# Changing a minibinder against a heavy-metal-associated domain-containing protein

The target was a heavy-metal-associated domain-containing protein from Burkholderiales, or possibly one domain of it.

Target sequence: MAADTPVTFTPQTPPGVVLAHFRPWLTIAHQVPGRLRLKLGKGALNGVSFDGPEGRSEAITTALRRIRGVKNISWNLLARSCTIEYDPAVIPNAAWPDLLANADTPAAQTLRTILDEAHEQLRHAAP

Starting binder: SRREELLRRIESFPEWAQEQLRQILEEVERRGRISEEEKEQVKIAYFFGKGGFNPEEYERFVELLREVN

Predicted starting complex, target first:
């Protein structure tokens, strides 16, 4: 299966490529307007590497908090989950399940665009 | 000691990860072995807390956890 293929991500890897790899492992454990909890399935990181430890002065979490419409991101390692607080006026509530389902809806496209914007900003935010 | 080295390595993570990694250490000590789930939790900490995933550092951290008992 594609999810078992060894893969290396770099800071230049587009969000869509990263998402495509992890999509089979991601579930929305809970969602209310403006807040969701994503859960990462056991084994999702098997064969996954992130090449580019140099220049990693910023945690990915810090970069994720700067995403337009995202208010906060909290990790729970013990539960293998991430809680995202967001502004529904910027990121429609349906965007998250639509994106994970790889649906081509206006809500999903809004979130794809926002993620691409954040990625471009991260790539240009050199010290 | 192995425990002291683990604690020093945990300090290199961002604050949100440090507390949770200490909880993992305490659970491993209490149970007497490291689980596959806990290895995954450490991977997540490296991947999202350190801005990357260095297999050598991850394996060394897991080895230290295994040896803490």
């Amino acid at each position: 299966m594609a999810a078992d293929t060894p893969v290396t991500f770099t800071p230049q890897t587009p969000p869509g490529v990263v998402l495509a790899h992890f999509r089979p492992w991601l579930t929305i454990a809970h969602q209310v307007p403006g807040r969701l909890r994503l859960k990462l399935g056991k084994g999702a990181l098997n064969g996954v590497s992130f090449d580019g430890p140099e220049g990693r002065s910023e945690a990915i979490t810090t970069a994720l908090r700067r995403i337009r419409g995202v208010k906060n991101i909290s990790w729970n390692l013990l539960a293998r989950s991430c809680t995202i607080e967001y502004d529904p006026a910027v990121i429609p509530n349906a965007a998250w399940p639509d994106l994970l389902a790889n649906a081509d809806t206006p809500a999903a496209q809004t979130l794809r665009t926002i993620l691409d914007e954040a990625h471009e900003q991260l790539r240009h935010a050199a010290p | 000691s192995r425990r002291e080295e683990l604690l020093r390595r945990i300090e290199s993570f961002p604050e949100w990860a440090q507390e949770q990694l200490r909880q993992i250490l305490e659970e491993v000590e209490r149970r007497g072995r490291i689980s596959e789930e806990e290895k995954e939790q450490v991977k997540i900490a490296y991947f999202f807390g350190k801005g990357g995933f260095n297999p050598e550092e991850y394996e060394r951290f897991v080895e230290l956890l295994r040896e803490v008992n």

Every structure and shift in binding described here was computed, and none was measured.

## 1. Serine 35 to threonine

Changing the binder's serine 35 to threonine gave a predicted gain over the starting design, and this mutant became the reference, the design to build on and compare against. Neither loop residue made steady contact with the target, so any effect was presumably indirect. Elsewhere, binder Trp16 and Phe48 picked up target Thr61, while some contact with target Leu77 and Leu78 was lost.

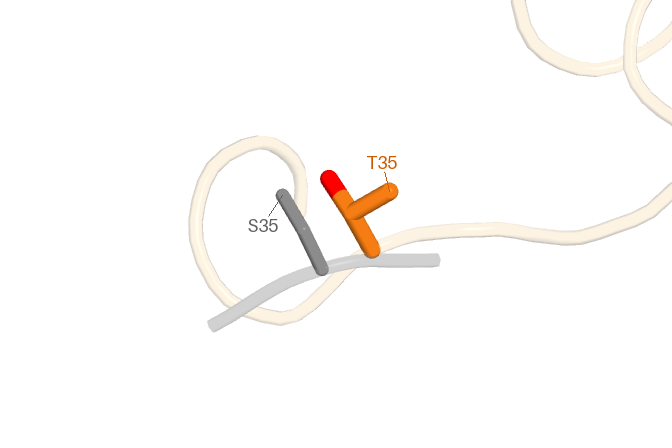
Serine 35 to threonine, with no target residue near enough to draw; close-ups show the old side chain in gray, the new in orange and target residues in blue. In every panel, a dashed line is a polar contact in that particular model; only those that persist from model to model count as bonds in the text.

## 2. Phenylalanine 53 to glutamate

Phenylalanine 53 to glutamate brought a predicted loss. In its binder loop, Phe53 had rested against target Phe50 and shared a backbone hydrogen bond with it. Glutamate only grazed that strand, suggesting that a charged side chain was a poor substitute for the ring.

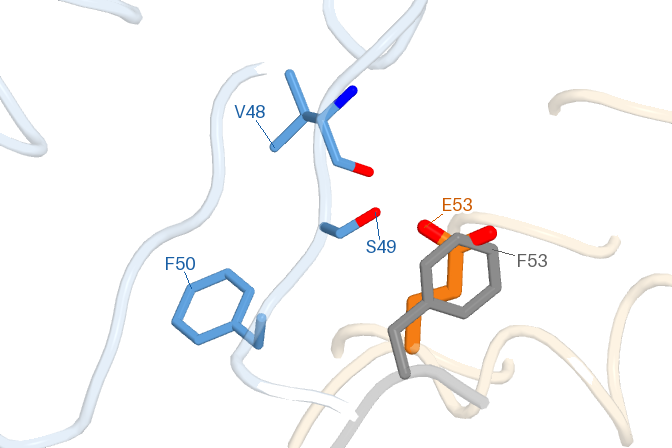
Phenylalanine 53 to glutamate, beside target Val48, Ser49 and Phe50.

## 3. Positions 16 and 53

Pairing tryptophan 16 to tyrosine with phenylalanine 53 to glutamate produced a predicted loss. In the binder's second helix, the smaller Tyr16 kept target Trp75 but exchanged target Thr61 and Leu77 for Ser74. The hold on target Phe50 faded again, so the tyrosine could not be singled out for blame.

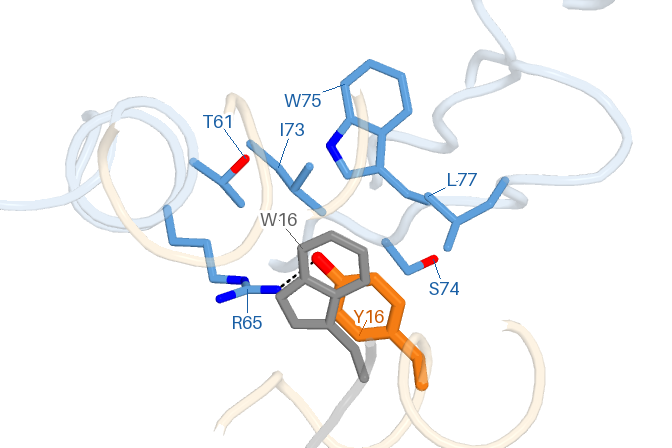
Tryptophan 16 to tyrosine, with target Thr61, Ser74, Trp75 and Leu77.

## 4. Positions 16, 46 and 53

Tryptophan 16 to tyrosine, tyrosine 46 to phenylalanine and phenylalanine 53 to glutamate together gave a predicted loss. Binder position 46 had no lasting target contact with or without its hydroxyl. Tyr16 lay against target Trp75 alone and Glu53 scarcely reached target Phe50, so reduced packing was a plausible cause.

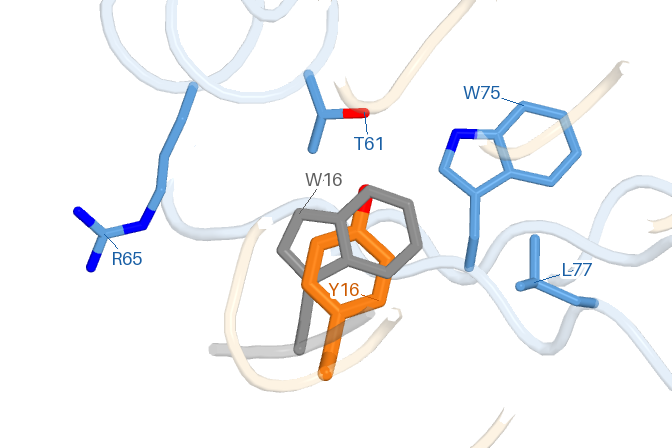
Tryptophan 16 to tyrosine, near target Thr61, Arg65, Trp75 and Leu77.

## 5. Positions 17, 44 and 49

Alanine 17 to leucine, isoleucine 44 to glutamate and glycine 49 to leucine led to a large predicted loss. The mutant could not be placed reliably on the target. Ile44, in the binder's third helix, had sat among target Leu45, Trp75, Leu77 and Arg80. Burying a charge in that mostly hydrophobic patch was probably costly, though the changes were not separated.

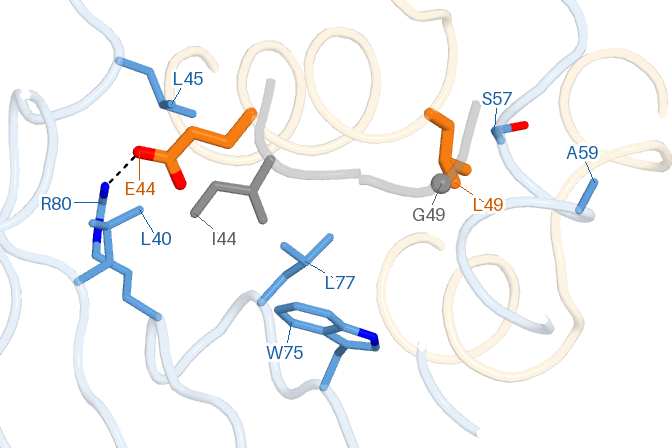
Isoleucine 44 to glutamate and glycine 49 to leucine, with target Leu45, Ala59, Trp75 and Leu77.

## 6. Positions 40 and 53

Glutamate 40 to valine with phenylalanine 53 to glutamate yielded a predicted gain, and both entered the reference. In the third helix, Glu40 had hydrogen-bonded to the backbone of target Gly43. Valine instead leaned on target Lys42, whose long side chain offers nonpolar surface, and binder Lys43 gained a hydrogen bond to the backbone of target Leu45. Because Glu53 alone had been unfavorable, valine was the likely source of the gain.

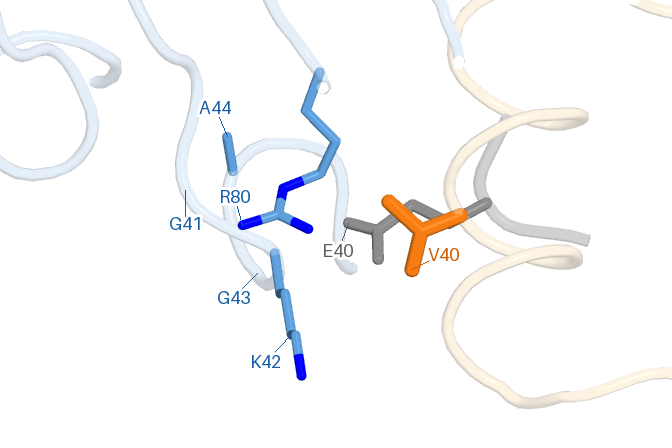
Glutamate 40 to valine, beside target Lys42, Gly43 and Arg80.

## 7. Positions 44 and 47

For isoleucine 44 to phenylalanine with phenylalanine 47 to lysine, the predicted loss was large. No dependable binding arrangement emerged. Binder Phe47, on the third helix, had nestled among target Phe22, Leu45, Val48, Ser49, Phe50 and Ile60. That oily setting probably suited lysine poorly, and extra bulk at position 44 may have added to the cost.

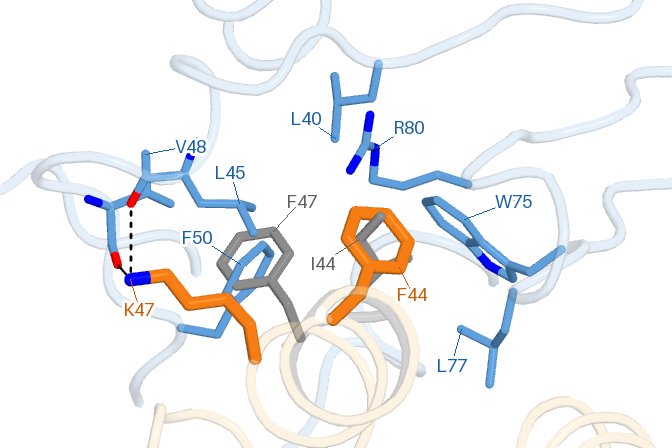
Isoleucine 44 to phenylalanine and phenylalanine 47 to lysine, with target Leu45, Val48, Phe50 and Trp75.

## 8. Positions 47 and 50

Phenylalanine 47 to leucine and lysine 50 to glutamate resulted in a predicted loss. Leucine retained only target Val48 and Phe50 from the ring's broad footprint, while binder loop position 50 gave up a faint contact with target Ser57 and Glu58. Hydrophobicity alone seemed insufficient at position 47, although a new negative charge near target Glu58 could also have hurt.

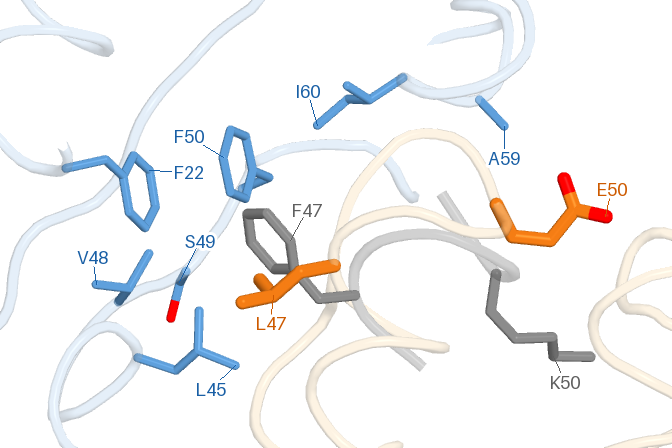
Phenylalanine 47 to leucine and lysine 50 to glutamate, with target Phe22, Val48, Phe50 and Ile60.

## 9. Glutamine 20 to tyrosine

Glutamine 20 to tyrosine was enough for a large predicted loss. From the second helix, Gln20 had hydrogen-bonded to the backbone of target Trp75 and Leu77. Tyrosine lay against target Asn76, Leu77 and Leu78 but made neither bond. The amide, which can both donate and accept hydrogen bonds, apparently mattered more than added packing.

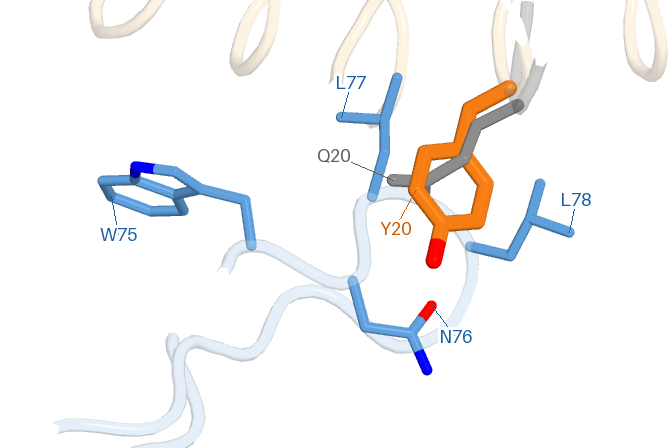
Glutamine 20 to tyrosine, alongside target Trp75, Asn76, Leu77 and Leu78.

## 10. Isoleucine 44 to phenylalanine

On its own, isoleucine 44 to phenylalanine gave a predicted loss. The ring kept target Leu40, Leu45 and Arg80 but lost Trp75 and Leu77, suggesting that the branched shape fitted better. The larger loss in mutant 7 therefore pointed to a further cost from binder Lys47.

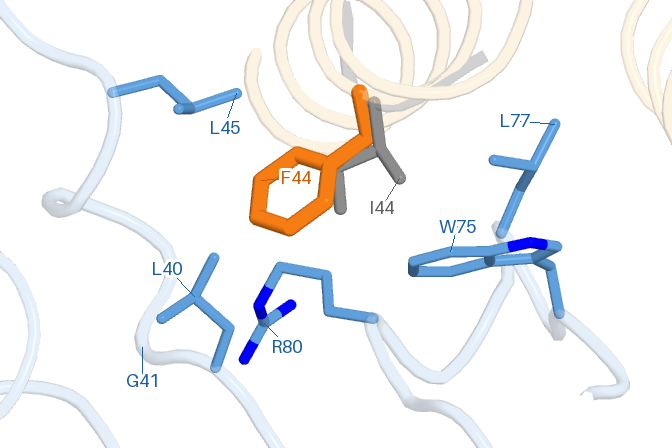
Isoleucine 44 to phenylalanine, among target Leu40, Leu45, Trp75, Leu77 and Arg80.

## 11. Glutamine 41 to tryptophan

Changing glutamine 41 to tryptophan caused a large predicted loss. In the third helix, Gln41 had fitted against target Leu77 and Leu78 and hydrogen-bonded to the latter's backbone. The mutant's placement was uncertain, but the bulky ring plausibly disrupted that close fit.

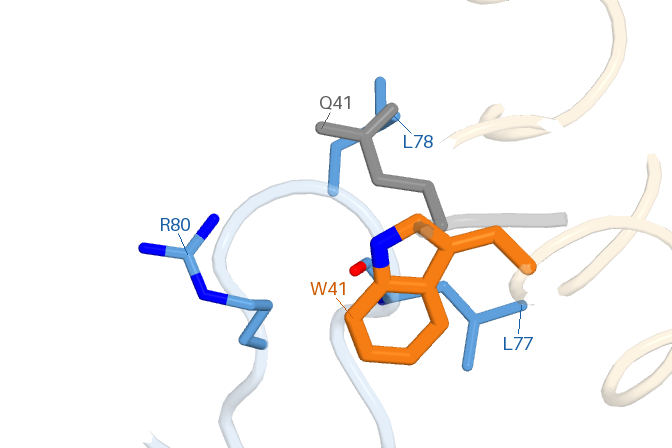
Glutamine 41 to tryptophan, near target Leu77, Leu78 and Arg80.

## 12. Positions 16, 23 and 49

Tryptophan 16 to tyrosine, glutamine 23 to glutamate and glycine 49 to leucine delivered a large predicted gain, and all were carried into the reference. Tyr16 left target Leu77, lay against target Ser74 and Trp75, and hydrogen-bonded to the latter's backbone. At the end of the third helix, Leu49 covered target Thr61 and Trp75, where glycine had offered almost nothing. Binder position 23 only brushed target Leu78, before and after.

The new bond and packing may both have helped, but neither was isolated. Tyr16 and Leu49 had each appeared in losing mutants, so the accompanying residues evidently mattered.

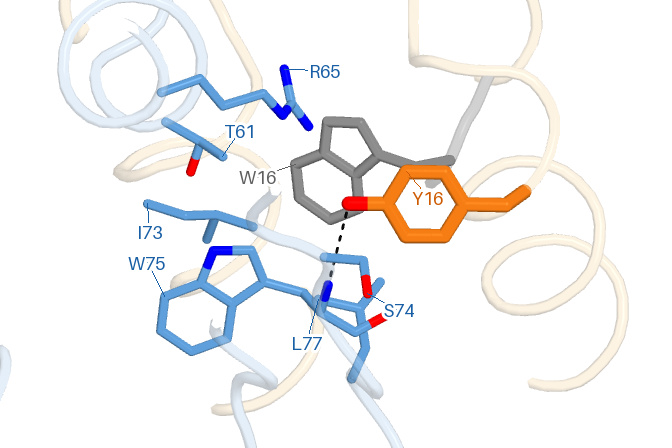
Tryptophan 16 to tyrosine, beside target Thr61, Ser74, Trp75 and Leu77.

## 13. Positions 17, 48 and 52

With alanine 17 to valine, phenylalanine 48 to tyrosine and glycine 52 to arginine came a large predicted loss. There was no trustworthy complex to inspect. Binder Ala17 and Gly52 had been marginal contacts, whereas Phe48 had pressed against target Leu45, Ile60 and Trp75 and bonded through its backbone to target Ile60 and Thr61. A hydroxyl in that nonpolar site was one possible cause, and crowding at the other positions was another.

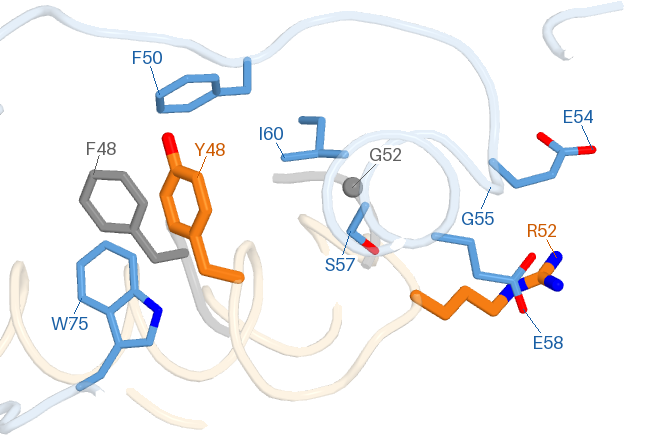
Phenylalanine 48 to tyrosine and glycine 52 to arginine, with target Phe50, Glu58, Ile60 and Trp75.

## 14. Positions 16, 49 and 50

Tyrosine 16 to leucine, leucine 49 to histidine and lysine 50 to arginine amounted to a large predicted loss. Leu16 hardly reached target Ser74 and Trp75, and the hydrogen bond vanished. His49 still met target Thr61 and Trp75, and binder Arg50 stayed peripheral. The contacts pointed toward position 16, although histidine's polarity could have contributed.

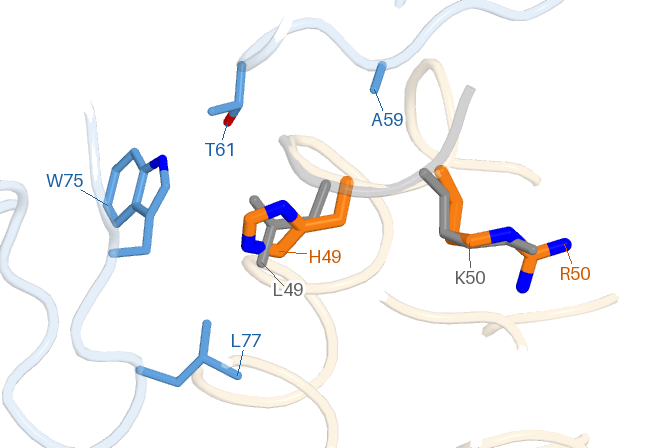
Leucine 49 to histidine and lysine 50 to arginine, near target Ala59, Thr61 and Trp75.

## 15. Positions 40 and 51

Valine 40 to glutamate plus glycine 51 to tyrosine showed a large predicted loss. Glu40 recovered its bond to target Gly43, and Tyr51 reached from its loop to target Arg56 and Ser57. However, binder Phe48 lost target Ile60, and binder Leu49 lost target Trp75. New contacts at the edge seemed to come at the expense of central ones.

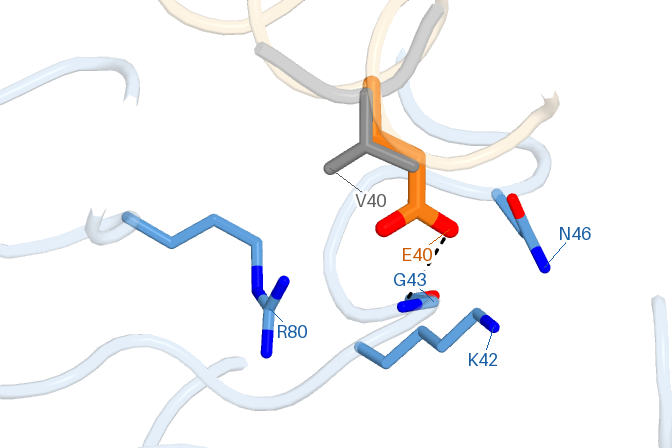
Valine 40 to glutamate, with target Lys42, Gly43, Asn46 and Arg80.

## 16. Positions 43 and 45

Lysine 43 to glycine and alanine 45 to leucine, both in the binder's third helix, gave a large predicted loss. How this mutant would sit was unclear. Glycine removed the side chain that had engaged target Leu45 and may have loosened the helix. Leucine may have been too big for alanine's place against target Leu77.

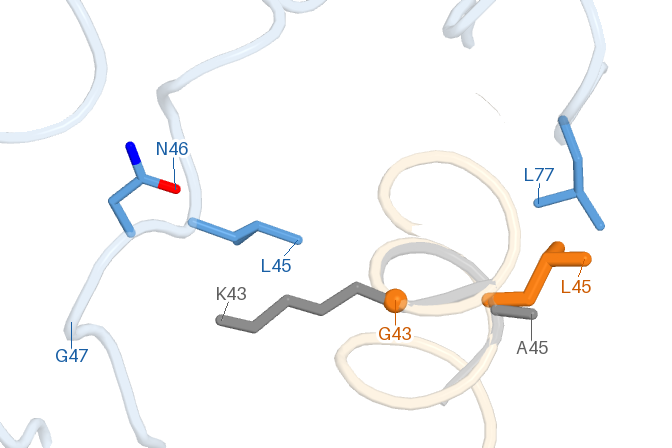
Lysine 43 to glycine and alanine 45 to leucine, overlaid on the reference's pose beside target Leu45, Asn46 and Leu77.

## 17. Positions 44 and 53

Isoleucine 44 to arginine with glutamate 53 to isoleucine produced a large predicted loss, without a reliable placement. Binder Glu53 had only skimmed target Phe50, whereas Ile44 had been surrounded by target Leu40, Trp75, Leu77 and Arg80. A positive charge there, beside another arginine, was the likelier problem.

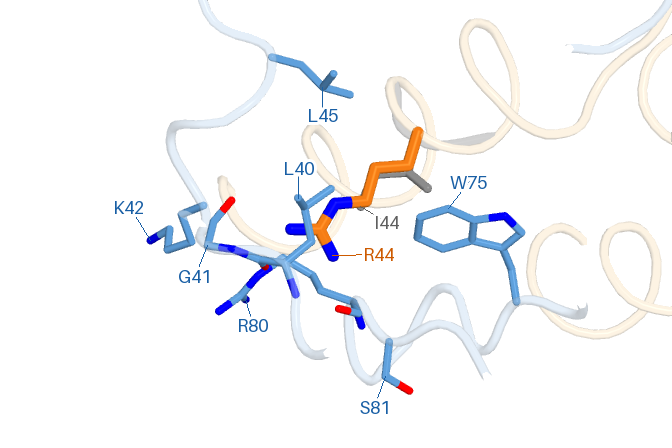
Isoleucine 44 to arginine, overlaid on the reference's pose among target Leu40, Leu45, Trp75 and Arg80.

## What the predictions favored

Mutant 12 was the best design, with a large predicted gain over the start and a confidently modelled interface. It carried Tyr16, Glu23, Thr35, Val40, Leu49 and Glu53.

Final binder: SRREELLRRIESFPEYAQEQLREILEEVERRGRITEEEKVQVKIAYFFLKGGENPEEYERFVELLREVN

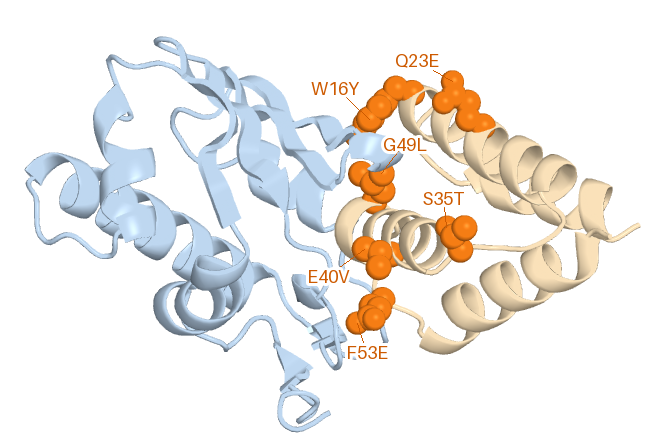
The final complex, with the target in pale blue, the binder in pale orange and side chains that differ from the start as orange spheres.

The predictions favored a hydrophobic face on the binder's third helix: valine at 40 against target Lys42, branched isoleucine at 44, and phenylalanines at 47 and 48 over the patch around target Leu45 and Ile60. Binder Tyr16 and Leu49, both against target Trp75, were favored as part of a combination. Around this core, binder Gln20, Gln41 and Lys43 supplied hydrogen bonds to the target's backbone, with the clearest support for the two glutamines.

The predictions argued against aromatic replacements at binder positions 20, 41 and 44, and against Glu53 by itself, despite its place in the final design. Less directly, because other changes came along, they discouraged charge at 44 or 47, a smaller side chain at 47, a hydroxyl at 48, glycine at 43 and bulk at 45.